Engineer: The target is large ribosomal subunit protein uL18: MISKPDKNKTRQKRHTRVRGKISGTADCPRLNVFRSNKNIYAQLIDDVAGVTLASASTLDKEVKVEGTKVEQAQQVGALVAQRAVKAGHKVVVFDRGGYLYHGRIAALATAARENGLEF
The starting nanobody, numbered sequentially along its chain, is: QVQLVETGGGLVQAGGSLRLSCAASGRISSYELMAWFRQAPGTEREFVALISDDGQTMYADSVKGRFVISRDNDKNMAYLQMNSLKSEDTAIYYCGAEADDDDDNEERNPFGLYWGQGTQVTVSS

Folding the sequences together gives this model.
């Protein structure tokens, strides 16, 4: 293959491996995080019921696009946590989606903890 | 030159169903994300659903449980199955796509999407 690396396949392999060990329930939902080049997404999932309990992303109107991608990730983490707490959730299991725990992912997680989620 | 073309809009009775399609064509062979937004008269464009290239989905609360997004990566197609339609779903539906072609972050646009021209969905009561 002489073109650019296929980062889609690499990310899929990492996410599949992590997802096999992590499952959310109503009492301890899964905080799933994924990102693209320009956006970051967080959702709280009950895998048993097959439903999303709360979500947030940089596509939300409440997230200000000013500032760095890390600052935007902090807003998304705060927002998903606030929505989750309002819906009655506190203890969660974190699923970093096959991404390394630094940069935007770490910023989102820190903000979520600061806004009431425990993981 | 990248083009996104939405099809499948139309007039439908409340409680009915429609399936929207979005075809992406042009120089880009893959998209990290495909999404649907909508805009009703007098409102701002709002998020409806997204799907990543590895199949992860997110939905707006107003459509959750009624709409299903899917995609065909090989054809660069996205679909929005809309069930149990309500009059509040009346809007122009736009397809958006984030290309997997570079890592240029000089744009301060929170979406960073290529956009289609939209397709009208009208739900009569």
């Amino acid at each position: 293959m002489i073109s650019k690396p296929d980062k889609n396949k690499t990310r899929q392999k990492r996410h599949t491996r992590v997802r096999g060990k992590i499952s959310g329930t109503a009492d301890c939902p899964r905080l799933n995080v994924f990102r693209s080049n320009k956006n970051i997404y967080a959702q709280l999932i009950d895998d048993v019921a097959g439903v999303t309990l709360a979500s947030a992303s940089t596509l939300d109107k409440e997230v200000k696009v000013e500032g760095t991608k890390v600052e935007q990730a902090q807003q998304v983490g705060a927002l998903v946590a606030q929505r989750a707490v309002k819906a009655g959730h506190k203890v969660v299991v974190f699923d970093r989606g096959g991404y390394l725990y630094h940069g935007r992912i770490a910023a989102l997680a820190t903000a979520a903890r600061e806004n009431g989620l425990e993981f | 030159q990248v083009q996104l073309v939405e099809t499948g809009g139309g007039l439908v009775q409340a409680g009915g169903s429609l399936r929207l399609s979005c075809a992406a064509s042009g120089r880009i062979s893959s998209y990290e994300l495909m999404a649907w937004f909508r805009q009703a008269p007098g409102t701002e464009r709002e998020f409806v659903a997204l799907i990543s290239d590895d199949g992860q989905t997110m939905y707006a609360d107003s459509v959750k449980g009624r709409f299903v997004i899917s995609r065909d990566n090989d054809k660069n197609m996205a679909y929005l199955q809309m069930n149990s339609l309500k009059s509040e779903d009346t809007a122009i539906y736009y397809c958006g796509a984030e290309a997997d072609d570079d890592d240029d972050n000089e744009e301060r646009n929170p979406f960073g999407l290529y956009w289609g021209q939209g397709t009208q969905v009208t739900v009569s009561s």

Analyst: Every structure and binding outcome here comes from prediction, with nothing measured.

Engineer: What does S52A/R108L/F111H do?

Analyst: It is predicted to strengthen binding, and becomes the template. In CDR3, His111 keeps the phenylalanine's backbone hydrogen bond to the target's Asn39 and its packing against Leu59, and adds a hydrogen bond to the target's Thr58 backbone. A polar ring plausibly suits this loop, though the mutations aren't tested separately. Binder position 52 still only grazes the target's Phe34, and 108 makes no lasting contact.

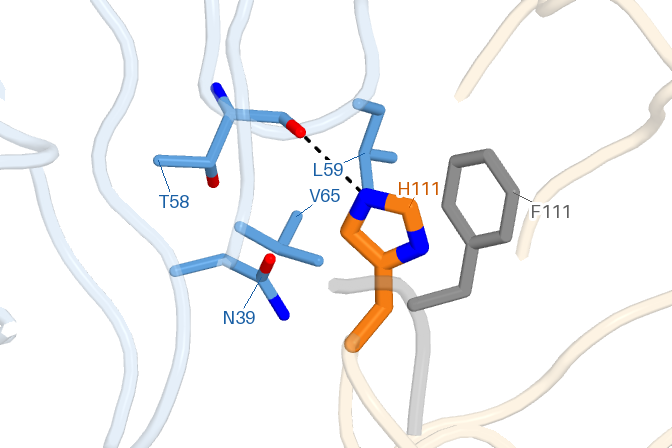
F111H is shown by the target's Asn39, Thr58 and Leu59, with the old side chain gray, the new one orange and target residues blue. The close-ups each come from a single predicted structure, whose polar contacts are dashed; the discussion ignores those that don't recur across predictions.

Engineer: And D54Y/D104Q?

Analyst: Predicted binding is weaker, and no reliable pose emerges. In the template, CDR2's Asp54 rests against the target's His15, and CDR3's Asp104 forms a salt bridge with its Lys69. Removing two negative charges may be unfavorable against this basic protein.

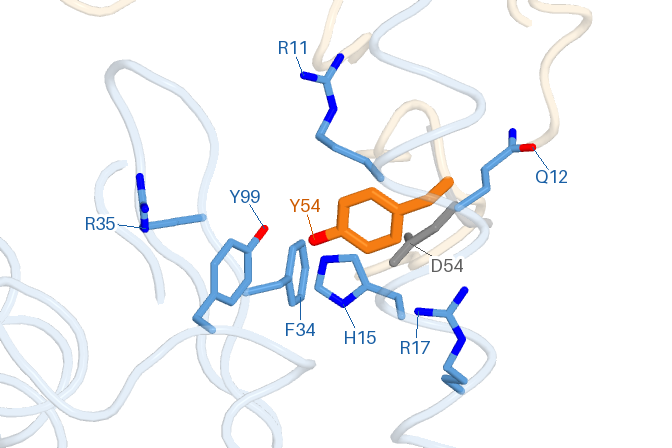
D54Y is drawn with target residues including Arg11, Gln12 and His15.

Engineer: How does L33F/A35G/D100I fare?

Analyst: Predicted affinity falls sharply, leaving no trustworthy pose. CDR1's Leu33 normally packs against the target's Tyr41, Ala35 brushes its Leu59, and CDR3's Asp100 hydrogen-bonds through the backbone to its Asn37. Phenylalanine might crowd the tyrosine, but any of the three could be responsible.

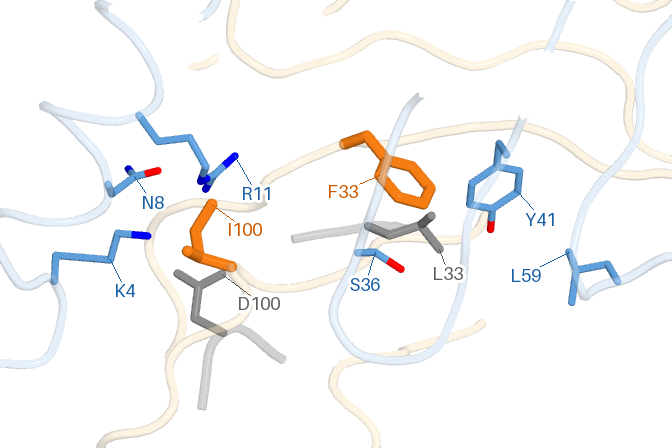
D100I and L33F appear with target residues including Ser36, Tyr41 and Leu59.

Engineer: What about L50M/H111S?

Analyst: It is a much poorer predicted binder, with uncertain placement. Methionine replaces the CDR2 leucine lying against the target's Tyr41. Serine removes the ring that covers its Leu59 and may be too short to reach Thr58 there.

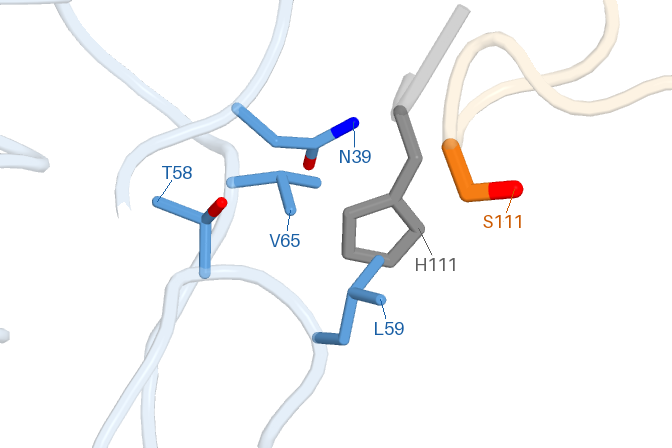
H111S is shown beside the target's Asn39, Thr58 and Leu59.

Engineer: What comes of Q56N/G112S?

Analyst: It is expected to hurt badly, and the model finds no convincing pose. CDR2's Gln56 hydrogen-bonds to the target's Asn32 and lies against its Phe34, and the shorter asparagine may not reach. Gly112 only skims the target's Lys38, but serine could restrict the CDR3 backbone.

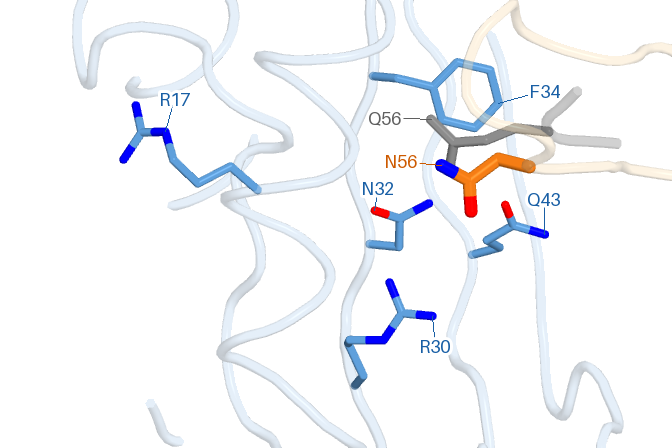
Q56N is drawn with target residues including Asn32, Phe34 and Gln43.

Engineer: And Q56F/D101Y?

Analyst: Predicted binding is far weaker, without a dependable pose. Phenylalanine cannot make Gln56's hydrogen bond to the target's Asn32. Tyrosine meanwhile adds bulk where CDR3's Asp101 just brushes the target's Asn37.

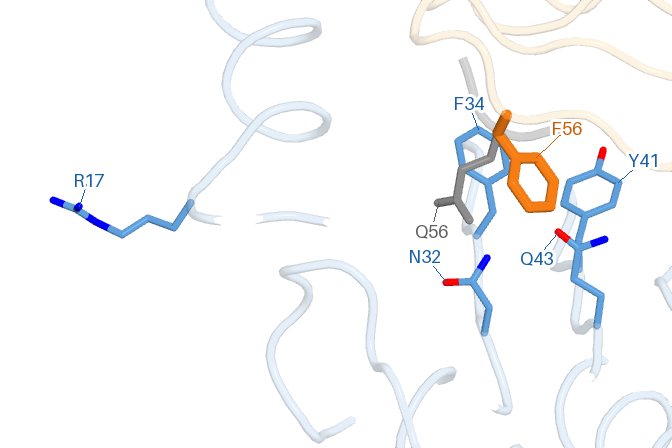
Q56F appears near the target's Asn32, Phe34 and Tyr41.

Engineer: What happens with D54T/H111W?

Analyst: Predicted affinity falls. Trp111 keeps the histidine's contacts, while binder position 54 shifts from the target's His15 to its Arg11 and Gln12. Gln56 picks up packing on His15 but loses its hydrogen bond to Asn32, which may account for the cost.

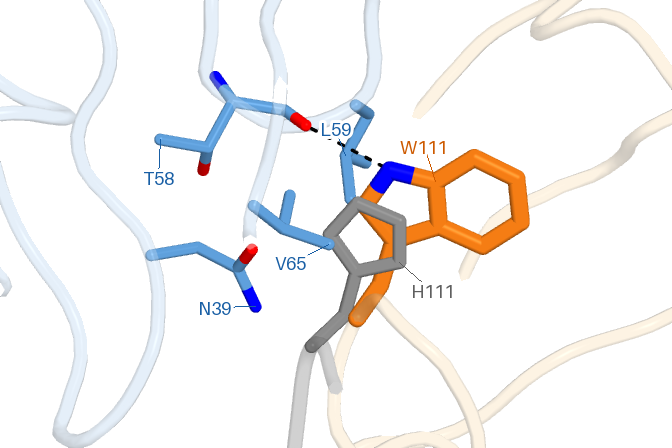
H111W is shown with the target's Asn39, Thr58 and Leu59.

Engineer: How about L33A/L50A/D104N?

Analyst: Predicted binding is essentially unchanged, and the template stays. Both alanines retain only a faint touch on the target's Tyr41. The binder also loses the salt bridge to Lys69 and Asp100's backbone bond to Asn37, while its Glu32 gains packing on that asparagine. The contacts don't explain why so much loss is tolerated.

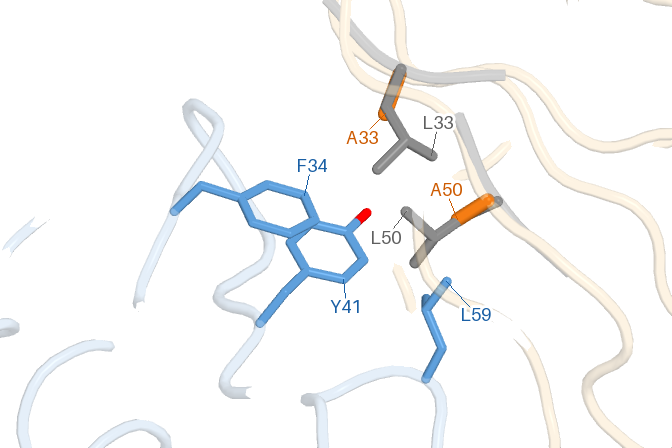
L50A and L33A are drawn by the target's Phe34, Tyr41 and Leu59.

Engineer: What does D102E/G112S give?

Analyst: It is predicted to weaken binding greatly, with no settled pose. CDR3's Asp102 sits against the target's Asn37, and glutamate keeps the charge but adds length. Both variants containing G112S lose their pose, which casts suspicion on the serine without isolating it.

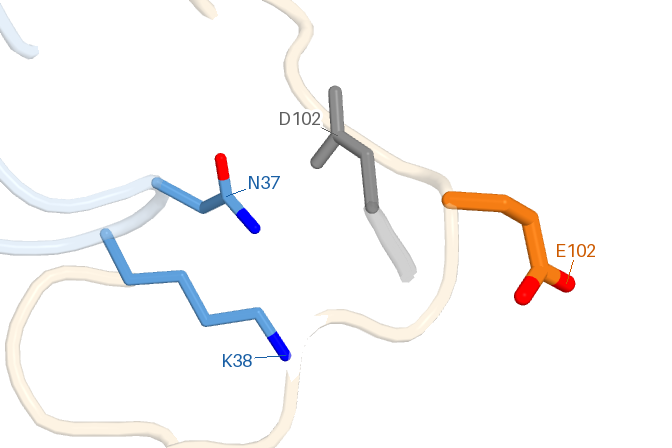
D102E appears beside the target's Asn37 and Lys38.

Engineer: And Q56M alone?

Analyst: Predicted affinity drops steeply, and the binder can't be placed reliably. Methionine is about as long as glutamine but lacks its amide, suggesting that hydrogen bonding to the target's Asn32 matters beyond simply covering its Phe34.

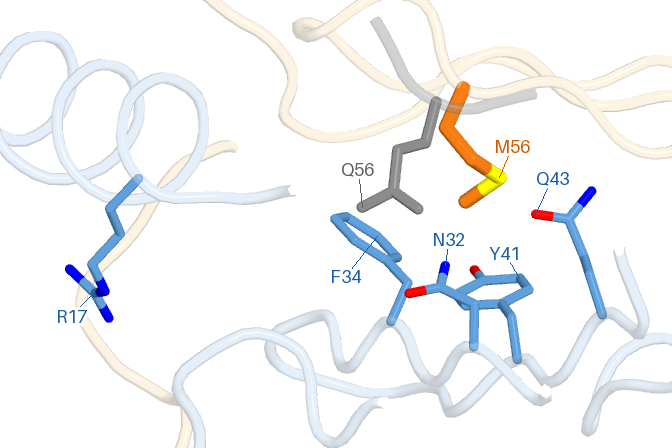
Q56M is shown near the target's Asn32, Phe34 and Gln43.

Engineer: And L33I alone?

Analyst: Predicted binding is much stronger, making this the template. Both side chains pack against the target's Tyr41, so the contacts don't account for the gain. Isoleucine branches closer to the backbone, and may fit the ring better or steady CDR1.

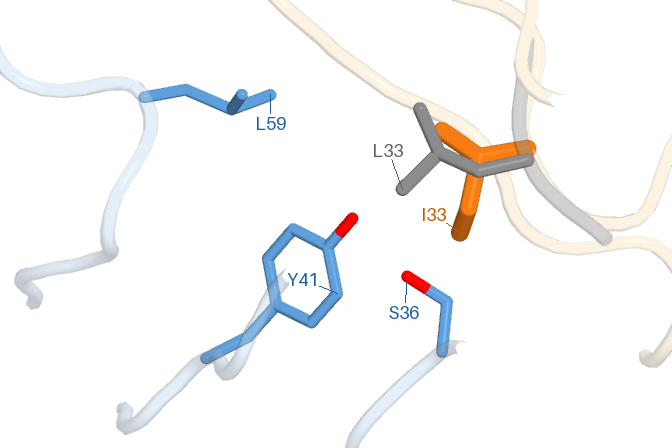
L33I is drawn with the target's Ser36, Tyr41 and Leu59.

Engineer: What about Q56M/A99P/D101T?

Analyst: It is a poorer predicted binder. Met56 packs against the target's Phe34, Tyr41 and Gln43, but the hydrogen bond to Asn32 is gone. The binder's Leu50 and Met58 lose contact with Phe34 as Ala52 gains it. In CDR3, position 99 still grazes the target's Asn37, and Thr101 adds a backbone hydrogen bond to it. These gains apparently don't offset the losses.

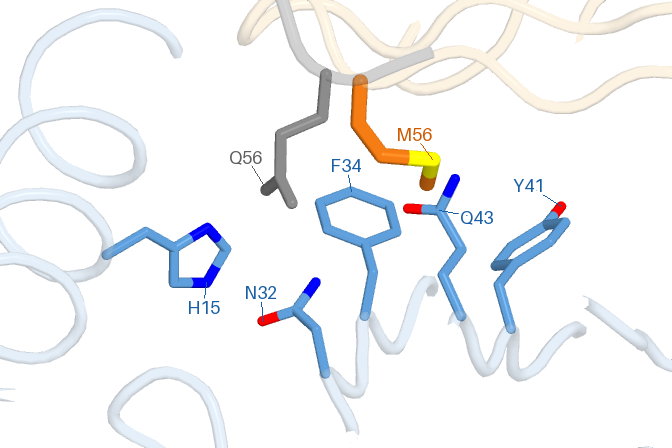
Q56M appears among target residues including Asn32, Phe34 and Tyr41.

Engineer: How does E106P/P110D turn out?

Analyst: It is expected to help, and is carried forward as the template. Neither original CDR3 residue contacts the target consistently, but Asp110 now packs against its Val65. Pro106 stays off the interface and might stiffen the loop, so the credit can't be divided.

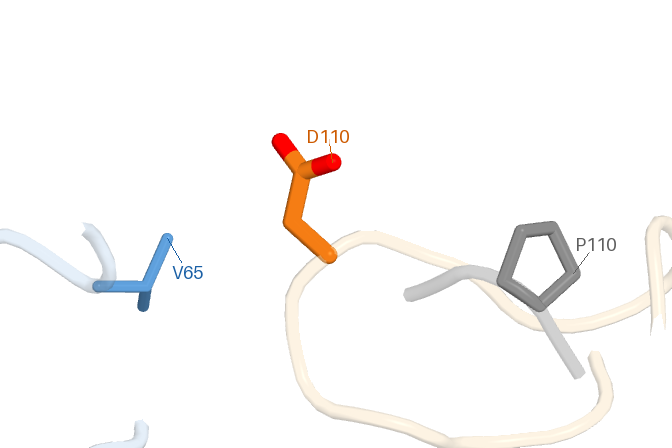
P110D is shown by the target's Val65, with the old binder laid onto the new pose.

Engineer: What does E98L do?

Analyst: Predicted binding is far weaker, and no credible pose remains. CDR3's Glu98 hydrogen-bonds to the target's Ser36 and Asn39 and to the backbone of Asn37 and Lys38, and also packs against that lysine. Leucine's side chain cannot hydrogen-bond, so this polar loop probably loses its anchor.

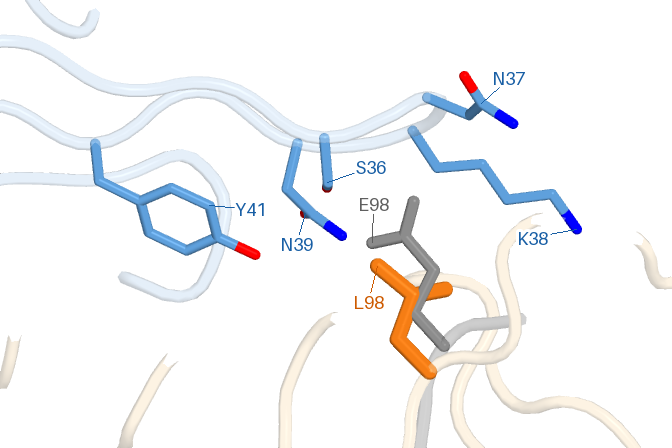
E98L is drawn against the target's Ser36, Asn37, Lys38 and Asn39.

Engineer: And D54Y by itself?

Analyst: It is expected to hurt. In this template, Asp54 touches the target's Gln12 and forms a salt bridge with its Arg19. Tyrosine gives up the bridge, packs along Arg11, Gln12 and His15, and hydrogen-bonds to the histidine. The binder's Gln56, Asp100 and Asp102 gain polar contacts too, so more contacts need not mean a better fit. Lost charge or added bulk could be the cause.

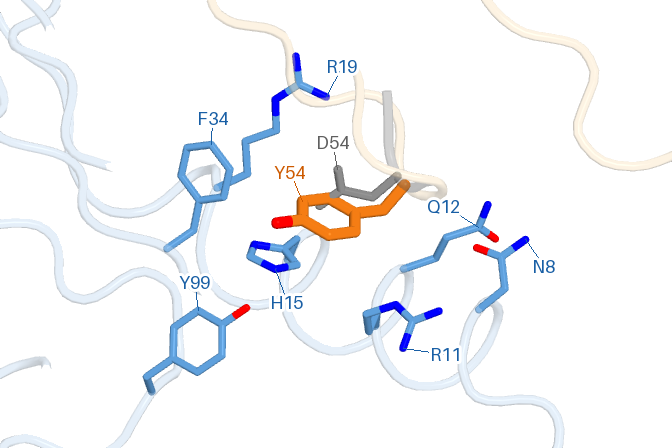
D54Y appears with target residues including Gln12, His15 and Arg19.

Engineer: How about D53Y/Q56R?

Analyst: Predicted affinity holds about level, so the template stands. Where CDR2's Asp53 grazes the target's Asn8, tyrosine packs against Asn8, Lys9 and Gln12. Arg56 stays on the target's Phe34 and swaps the Asn32 hydrogen bond for one to His15. The binder's Ser30 gains a bond to Asn8, while its Met58 leaves the target's Ser55. Gains and losses may cancel.

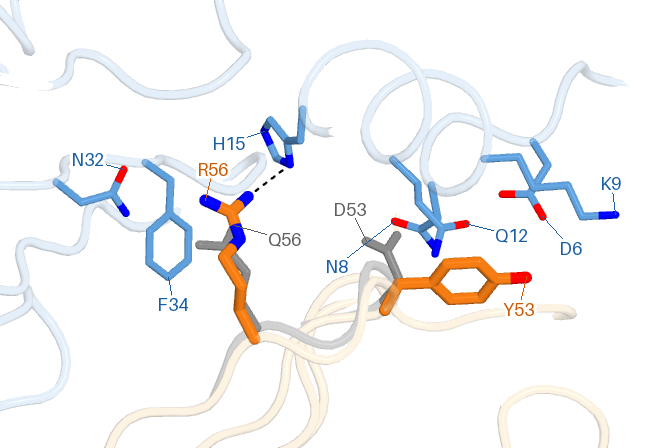
Q56R and D53Y are shown with target residues including Asn8, His15 and Phe34.

Engineer: And L50V/D54S?

Analyst: Predicted binding hardly changes, and neither mutation is kept. Val50 stays on the target's Tyr41 and trades Phe34 for Leu59, while the binder's Ala52 takes up Phe34 and its Met58 reaches the target's Ser57. Ser54 has no lasting contact, so the Arg19 salt bridge seems dispensable, at least alongside this repacking.

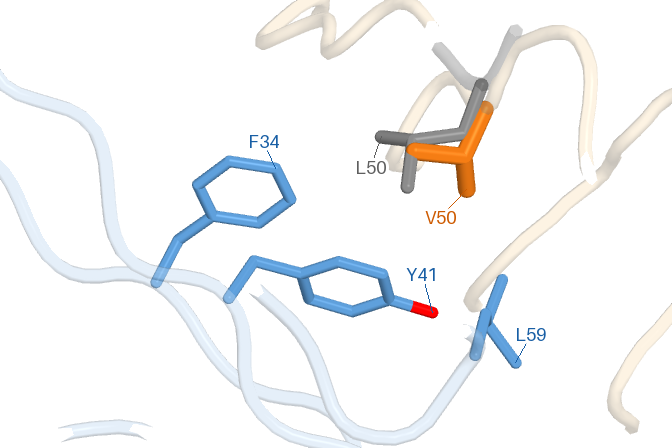
L50V is drawn with the target's Phe34, Tyr41 and Leu59.

Engineer: Which design is best overall?

Analyst: The one carrying L33I/S52A/E106P/R108L/P110D/F111H, a far better predicted binder than the start, with a confidently modelled interface: QVQLVETGGGLVQAGGSLRLSCAASGRISSYEIMAWFRQAPGTEREFVALIADDGQTMYADSVKGRFVISRDNDKNMAYLQMNSLKSEDTAIYYCGAEADDDDDNPELNDHGLYWGQGTQVTVSS

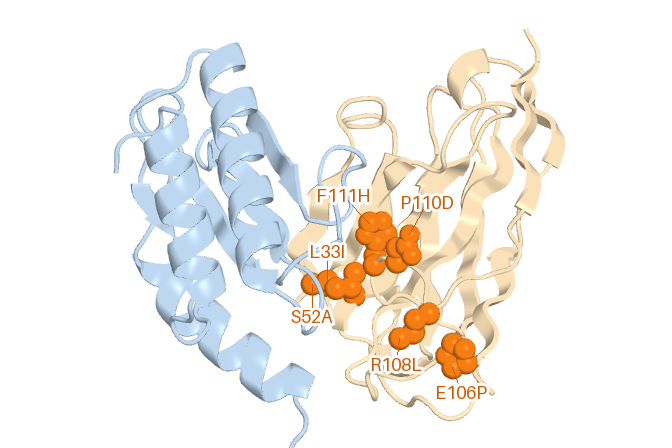
The final complex shows the target in pale blue, the binder in pale orange and the changed side chains as orange spheres.

Engineer: What does this target want from a binder?

Analyst: The predictions favor nonpolar packing bordered by well-placed hydrogen bonds. The target's Phe34 and Tyr41 are covered by the binder's Ile33, Leu50 and Met58, with isoleucine clearly preferred to leucine at 33 and smaller residues tolerated at 50 in combination. The target's Leu59 meets framework Phe37 and Phe47, along with His111, which also bonds to the neighboring loop backbone.

On the polar side, the predictions favor Glu98 for the target's loop from Ser36 to Asn39, and a long hydrogen-bonding side chain at binder position 56, either glutamine or, alongside Tyr53, arginine. Asp54 suits the basic helix, though serine passes when paired with Val50. Asp110 and Pro106 are favored as a pair.

They argue against leucine at 98, methionine at 56, tyrosine at 54 and, less certainly, serine at 111 or 112.